# Mutations in a minibinder against an actinomycete HD domain-containing protein

The target is an HD domain-containing protein from Actinomycetes.

Target sequence: MVAARAAEQVQAVPPGDHELLVVAAWWHDLGYAPGLAATGFHPLDGARYLSHEGYPERLCALVAHHSAATFEAEERGLADELTAWPHEQSAVADALWMADMTAGPRGESIDYPTRLAEIRGRYEPGSVVVRAMSRARPVIEAAIDRTDRRLRVA

Starting binder sequence: MKSAKEVLKKLDRLEKRIDKEIEEDGEEDEEEYQDLLFVRKQLSGMKDYLKVMAKTGNGDSAIRIFKDILDQLIKVAGGGQEYLEELLDFLNE

The two are predicted to dock like this:
Amino acid sequence: MVAARAAEQVQAVPPGDHELLVVAAWWHDLGYAPGLAATGFHPLDGARYLSHEGYPERLCALVAHHSAATFEAEERGLADELTAWPHEQSAVADALWMADMTAGPRGESIDYPTRLAEIRGRYEPGSVVVRAMSRARPVIEAAIDRTDRRLRVA
Amino acid sequence: MKSAKEVLKKLDRLEKRIDKEIEEDGEEDEEEYQDLLFVRKQLSGMKDYLKVMAKTGNGDSAIRIFKDILDQLIKVAGGGQEYLEELLDFLNE
């Protein structure tokens, strides 16, 4: 589970943001929950649901933009919908993206290339998701690199 | 308040029960099967997260977060929500 992976990264994040990181990691895929699908784009569907439930805007925004969701939103024609949510450039966002992209099926730590291959196996070559992942790769690598650096000096 | 050890034991029992339901009955109805898999994933995630938090003395914080997460999961879950309700009731005893 990504939340357990995120909990391992809290030293890369300001203490006041530890809970935010974990909760965002827990809810990042909420848009896949049975009955929540609206647009079929889970970052947006999850963020909207959380917003309707009264969760803080910062949490909703982290869910909306998780793991460079902007690139997939562009491929789906939903980029404008994502602009409802601020896109923070922060230790919390970097750690969330790393947790998502380095968590195995049981929350174990796996490297990003292994995680990427696992996700790609769920989708057709040339699909929206695969194209978006290719575009997102350098940005996600940078977020992982920043989080790794923060963990080394924590 | 329940201890991390008590909650982990409860989670183990719930995982065993839902796994048995999935094996015996889940495949008869694809929607029910997917609902049960969603809940099973949440229970596994709670167990994994609590183990990590307990190692640093933060088990009580994890359990407090669980109560908020369960409130929301029960709202979104279909089949299998009774496992989540049972866990929440246990945490509130």

The structures and binding outcomes described here are all computed predictions, not measurements.

(1) The first candidate carries D35L and Y49A in binder helix 2. D35 grazes target P34, while binder Y49 lies against target A4, A7, V22 and W26. Predicted affinity decreases sharply. Alanine hardly reaches the target, suggesting that the ring fills important space, although D35L may contribute. The starting design remains the template, the basis for each candidate until a better one replaces it.

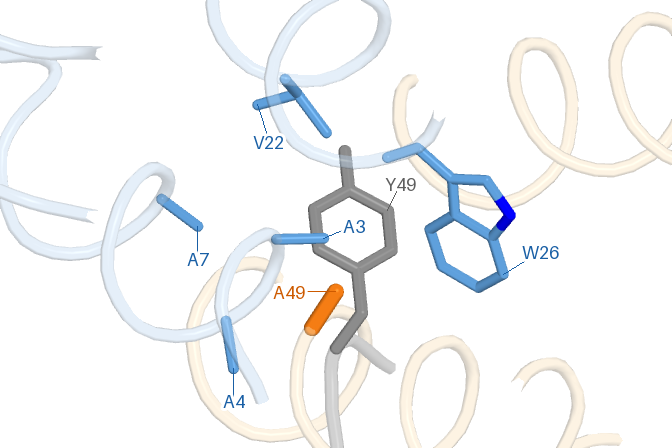
Binder Y49A near target A4, A7, V22 and W26, with the old side chain gray, the new one orange and target residues blue. The close-ups each come from a single predicted structure, whose polar contacts are dashed; the text follows the consensus of the predictions, so the two can differ.

(2) F38M replaces a ring resting on target A33 and P34, and I69L alters a helix 3 residue against target W26 and W27. The candidate is a far poorer predicted binder, and no reliable complex emerges. Both mutations preserve hydrophobicity, so shape probably matters at one or both sites.

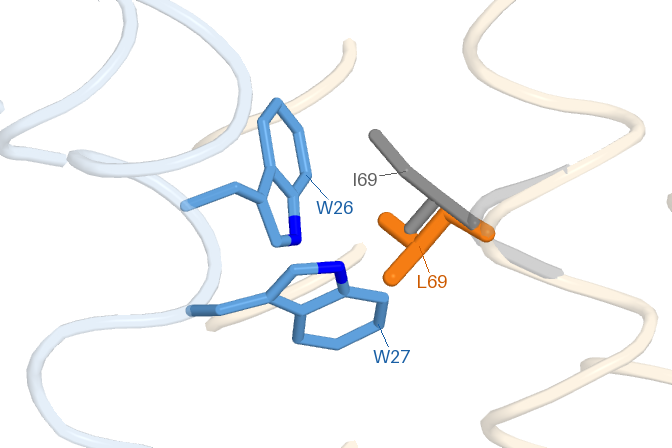
Binder I69L, overlaid on the template's pose, beside target W26 and W27.

(3) K41L and V52G change a lysine that brushes target M1 and a valine that contacts target A7. The pair is computed to be strongly unfavorable. Neither new residue keeps a steady target contact, and the flexibility of glycine may also weaken helix 2.

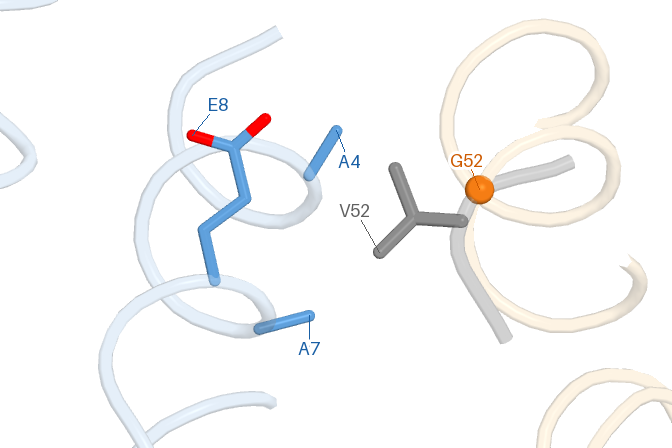
Binder V52G with target A4, A7 and E8.

(4) D35E lengthens the acid near target P34, while Q42R replaces a glutamine hydrogen-bonded to target W26. Predicted affinity is essentially unchanged, and the template stays. Binder E35 now packs against target P34 and R42 forms a salt bridge with target D29, but binder I65 leaves target E19. Gains and losses may cancel.

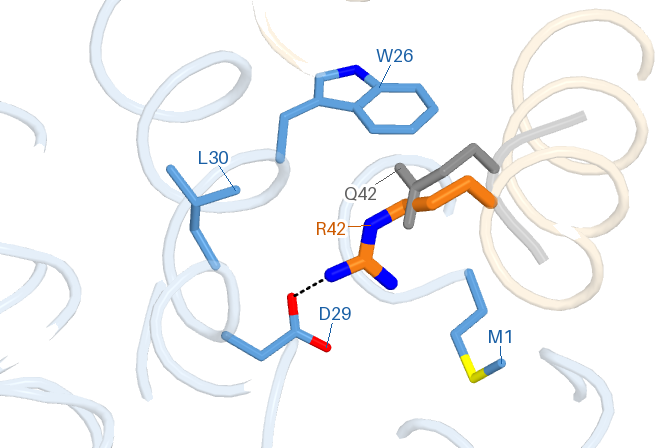
Binder Q42R among target M1, W26, D29 and L30.

(5) D68E alters a residue with no steady target partner, and K75N replaces the lysine salt-bridged to target E53. This candidate is a poorer predicted binder. N75 only skims target Y49 and E53, while E68 sits near the negative charge of target E19. Lost attraction and added repulsion are both plausible causes.

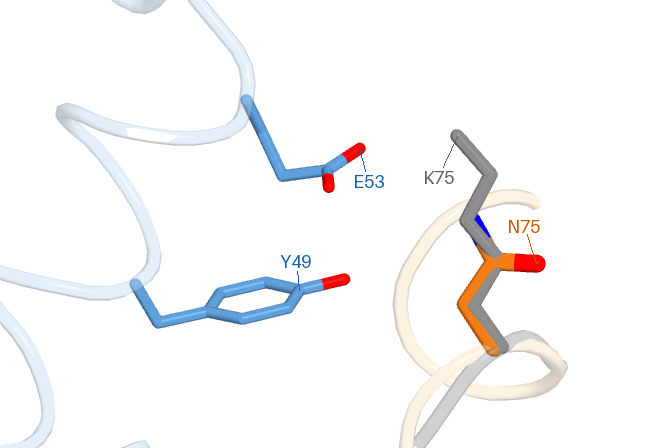
Binder K75N beside target Y49 and E53.

(6) G45A adds a methyl group where glycine lightly meets target M1 and W26, and L73I reshapes a side chain on target W27. Predicted affinity decreases greatly. A45 rests on target W26, I73 still meets target W27, and binder I65 loses target E19. These modest contact changes do not explain so large a decline.

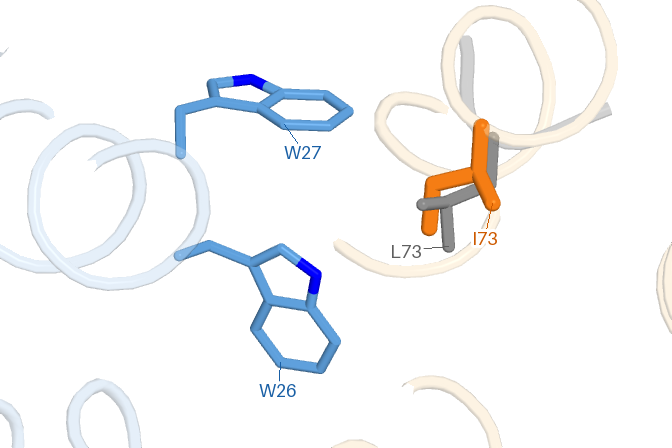
Binder L73I next to target W26 and W27.

(7) G45E places an acid near target M1 and W26, while I69V shortens the isoleucine on target W26 and W27. The combination is computed to be unfavorable. E45 nevertheless hydrogen-bonds to the backbone of target M1, V2 and A3, and V69 keeps both tryptophan contacts. Looser packing by the smaller valine may outweigh the new bonds.

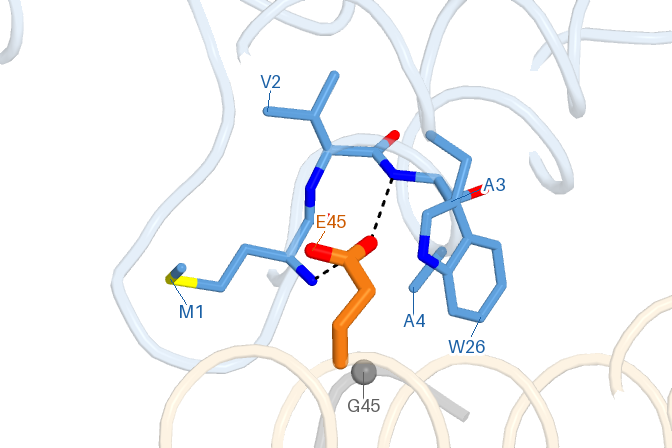
Binder G45E with target M1, V2, A3, A4 and W26.

(8) I69E puts a charge in place of the isoleucine on target W26 and W27, and V76A trims a valine touching target L36 and Y49. The result is a much poorer predicted binder that cannot be placed with confidence. Burying a carboxylate against aromatic rings is probably costly, as is removing nonpolar surface nearby.

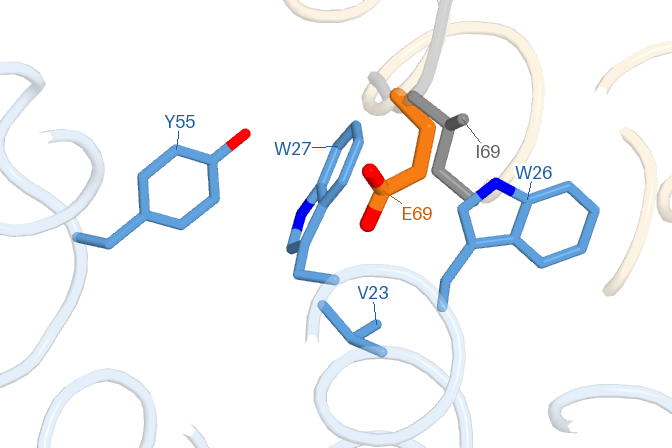
Binder I69E, superimposed on the template's pose, with target V23, W26, W27 and Y55.

(9) D35F introduces a ring at the marginal contact with target P34, while F66R removes one from target W26. Predicted affinity decreases. Each new residue packs against the same partner, but binder Y49, I65 and L73 lose target A4, E19 and W27, respectively. Arginine may unsettle the surrounding hydrophobic cluster.

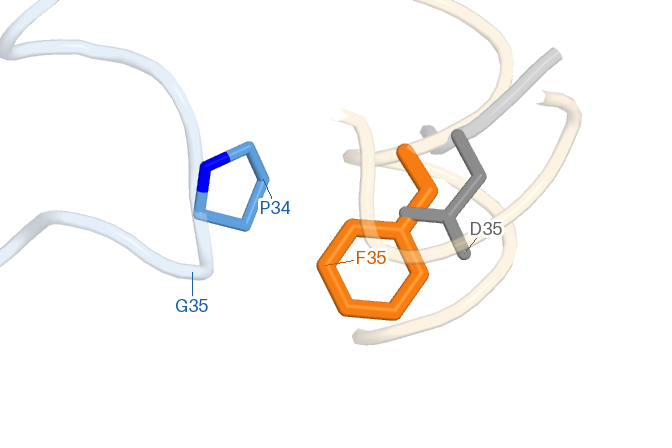
Binder D35F beside target P34 and G35.

(10) F38D and Y49D substitute acids for the binder rings on target A33 and P34 and on target A4, A7, V22 and W26. The mutations are computed to be highly unfavorable, leaving no dependable binding arrangement. Short, charged aspartates presumably cannot cover these nonpolar patches.

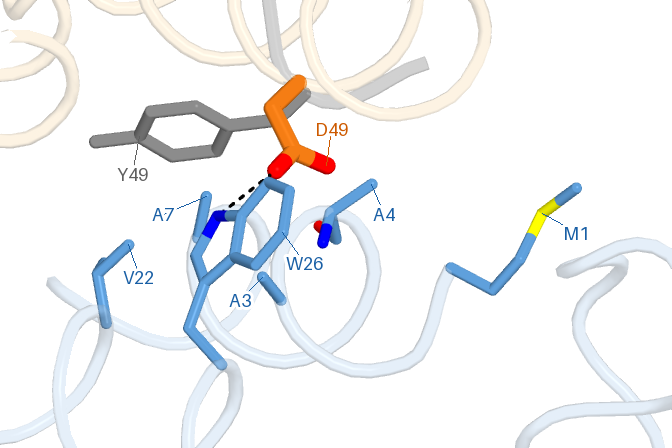
Binder Y49D near target A4, A7, V22 and W26.

(11) E31R reverses the charge of a residue with no steady target contact, and G45E again replaces the glycine near target M1 and W26. This candidate is a better predicted binder and becomes the template. R31 reaches target P34, and binder K41 gains a salt bridge with target D29. E45 lies against target M1, A3 and W26 and hydrogen-bonds to the backbone of V2 and A3. A carboxylate suits the free backbone NH groups at the start of a helix, so it probably caps this target helix. The contrast with candidate 7 could reflect harm from I69V, help from E31R, or both.

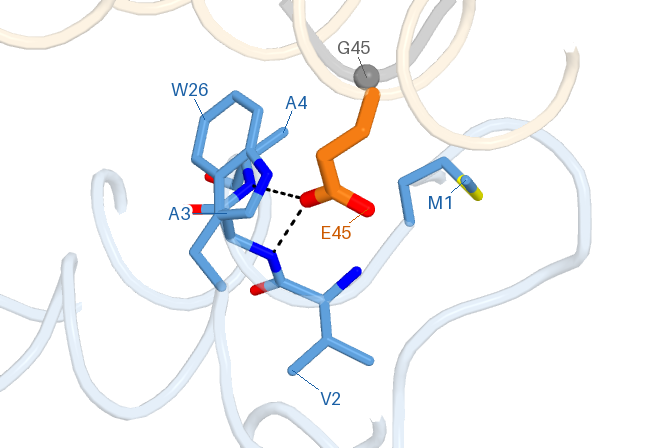
Binder G45E alongside target M1 through A4 and W26.

(12) On the new template, Q34K changes a glutamine on target P34, and Y49E replaces the binder tyrosine spanning target A3, A4, A7, V22 and W26. Predicted affinity decreases steeply. K34 makes no steady contact, and E49 keeps only target A3 while bonding to the backbone of target A4. That bond apparently cannot replace the ring's broad coverage, though other contacts also vanish, including binder F66 on target W26.

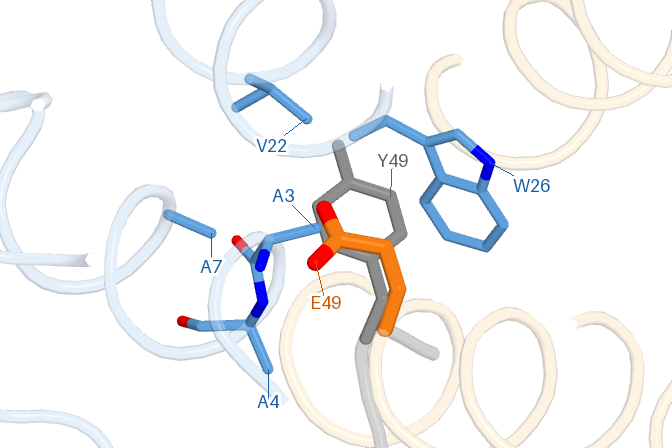
Binder Y49E with target A3, A4, A7, V22 and W26.

(13) E45P replaces the glutamate bonded to target V2 and A3, and F66L shrinks a side chain on target W26. A far poorer predicted binder results, with no trustworthy placement. Proline cannot make the capping bonds and may distort helix 2, while leucine may cover the tryptophan less well.

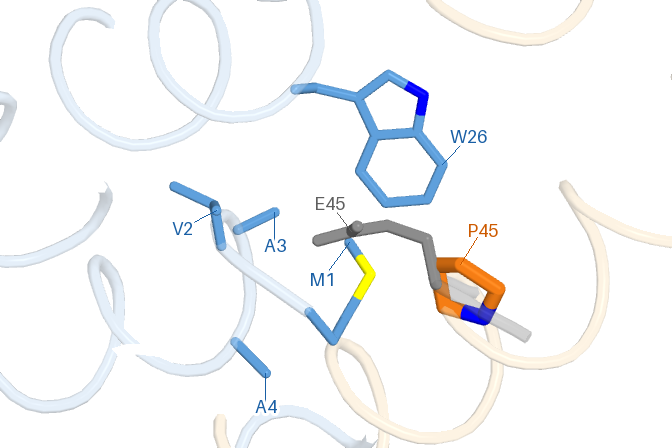
Binder E45P near target M1, V2, A3, A4 and W26.

(14) Q72Y and V76L enlarge two helix 3 residues. Q72 touches target W27 and hydrogen-bonds to target Y49 and Y55, while V76 sits against target L30, L36 and Y49. The pair is computed to be very unfavorable, and the bound arrangement becomes uncertain. Crowding at either site is a reasonable explanation.

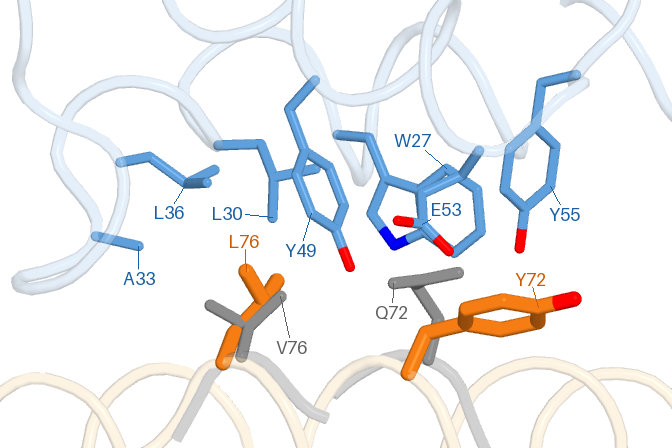
Binder Q72Y and V76L among target W27, L30, L36, Y49 and Y55.

(15) V52I extends a valine now only skimming target A4, A7 and E8, and L73Y replaces the leucine on target W27. Predicted affinity decreases substantially. I52 meets target A4, while Y73 contacts target L30 and bonds to the backbone of target W26. Binder Q42 loses its bond to that tryptophan and binder V76 leaves target L30, suggesting that the bulky tyrosine displaces its neighbors.

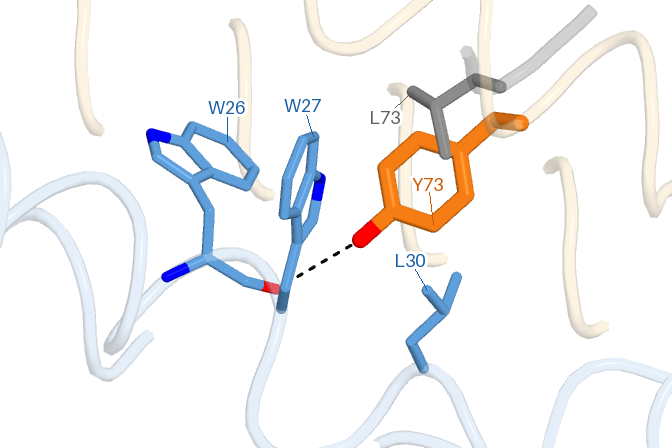
Binder L73Y beside target W26, W27 and L30.

(16) D35H changes the aspartate now resting on target P34, and Q72L replaces the glutamine that contacts target W27 and bonds to target Y49 and Y55. The pair is computed to be favorable, and both mutations join the template. H35 keeps the proline contact, and L72 packs against the same aromatic residues without hydrogen bonds. Binder R31 loses target P34 and K41 loses its salt bridge, while binder I65 and D68 both lie near target E19. Leucine may suit the aromatic pocket by being nonpolar yet smaller than tyrosine, but its effect cannot be separated from that of D35H.

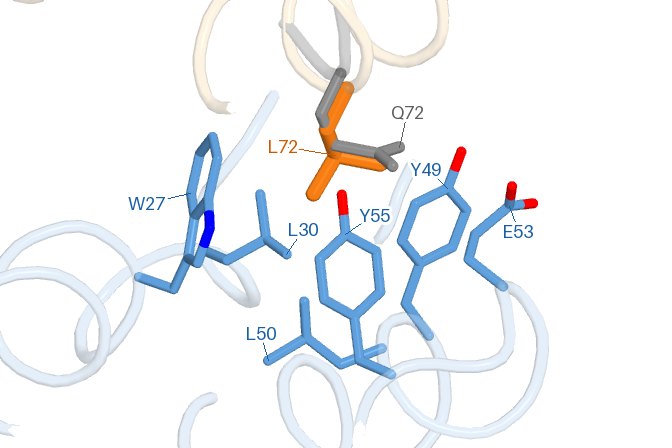
Binder Q72L among target W27, L30, Y49, L50, E53 and Y55.

(17) F38W enlarges the ring on target A33 and P34, and D68F removes the acid close to target E19. The candidate is a comparable predicted binder, so the template is kept. W38 retains both contacts and F68 reaches target V23, W27 and Y55, but binder L73 loses target W27. The new packing may simply substitute for the old.

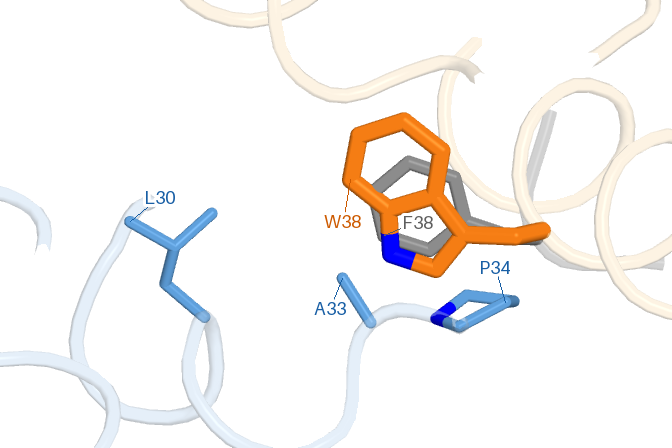
Binder F38W with target L30, A33 and P34.

(18) Y49F removes the hydroxyl from the binder ring on target A7, V22 and W26, while L73N makes the residue on target W27 polar. Predicted affinity decreases markedly. F49 preserves the ring's contacts and adds target A3, whereas N73 trades packing for a hydrogen bond to target W27. Losing the leucine seems the likelier cause, although the hydroxyl may also matter.

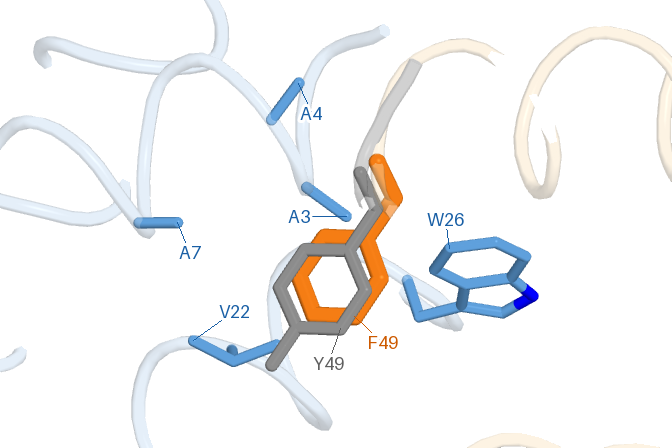
Binder Y49F near target A3, A4, A7, V22 and W26.

The best design overall is candidate 16, a better predicted binder than the starting design, with a confidently modelled interface. It carries E31R, D35H, G45E and Q72L.

Final binder sequence: MKSAKEVLKKLDRLEKRIDKEIEEDGEEDEREYQHLLFVRKQLSEMKDYLKVMAKTGNGDSAIRIFKDILDLLIKVAGGGQEYLEELLDFLNE

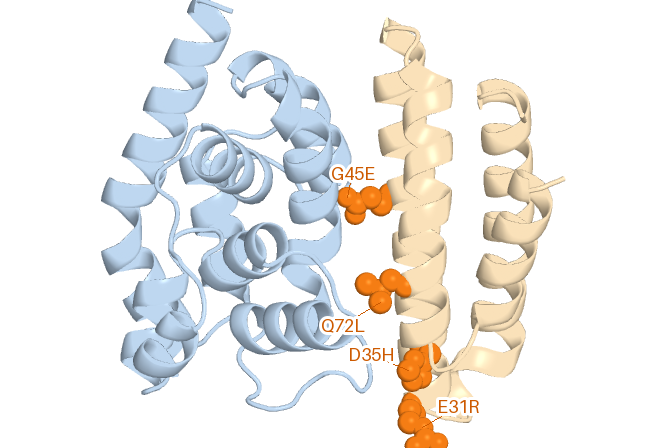
The final complex, with the target pale blue, the binder pale orange and the side chains that differ from the start as orange spheres.

The predictions favor a closely fitted hydrophobic surface around target W26 and W27, supplied by binder M46, Y49, F66, I69 and L73. They favor aromatic rings at binder position 49, over target A7, V22 and W26, and at position 38, over target A33 and P34. Medium-sized nonpolar residues, binder L72 and V76, suit the region around target Y49. The preferred polar contacts are binder E45 at the start of the target's first helix, Q42 bonded to target W26, and K75 paired with target E53. Binder position 35 appears more tolerant.

The predictions argue against small or charged replacements for the binder's rings, glycine at 52, proline at 45, and enlarging 72 and 76 together. Every candidate altering binder I69 or L73, even conservatively, is a poorer predicted binder, and added contacts alone do not ensure higher predicted affinity. Because all mutations come in pairs, these preferences for single positions remain inferences.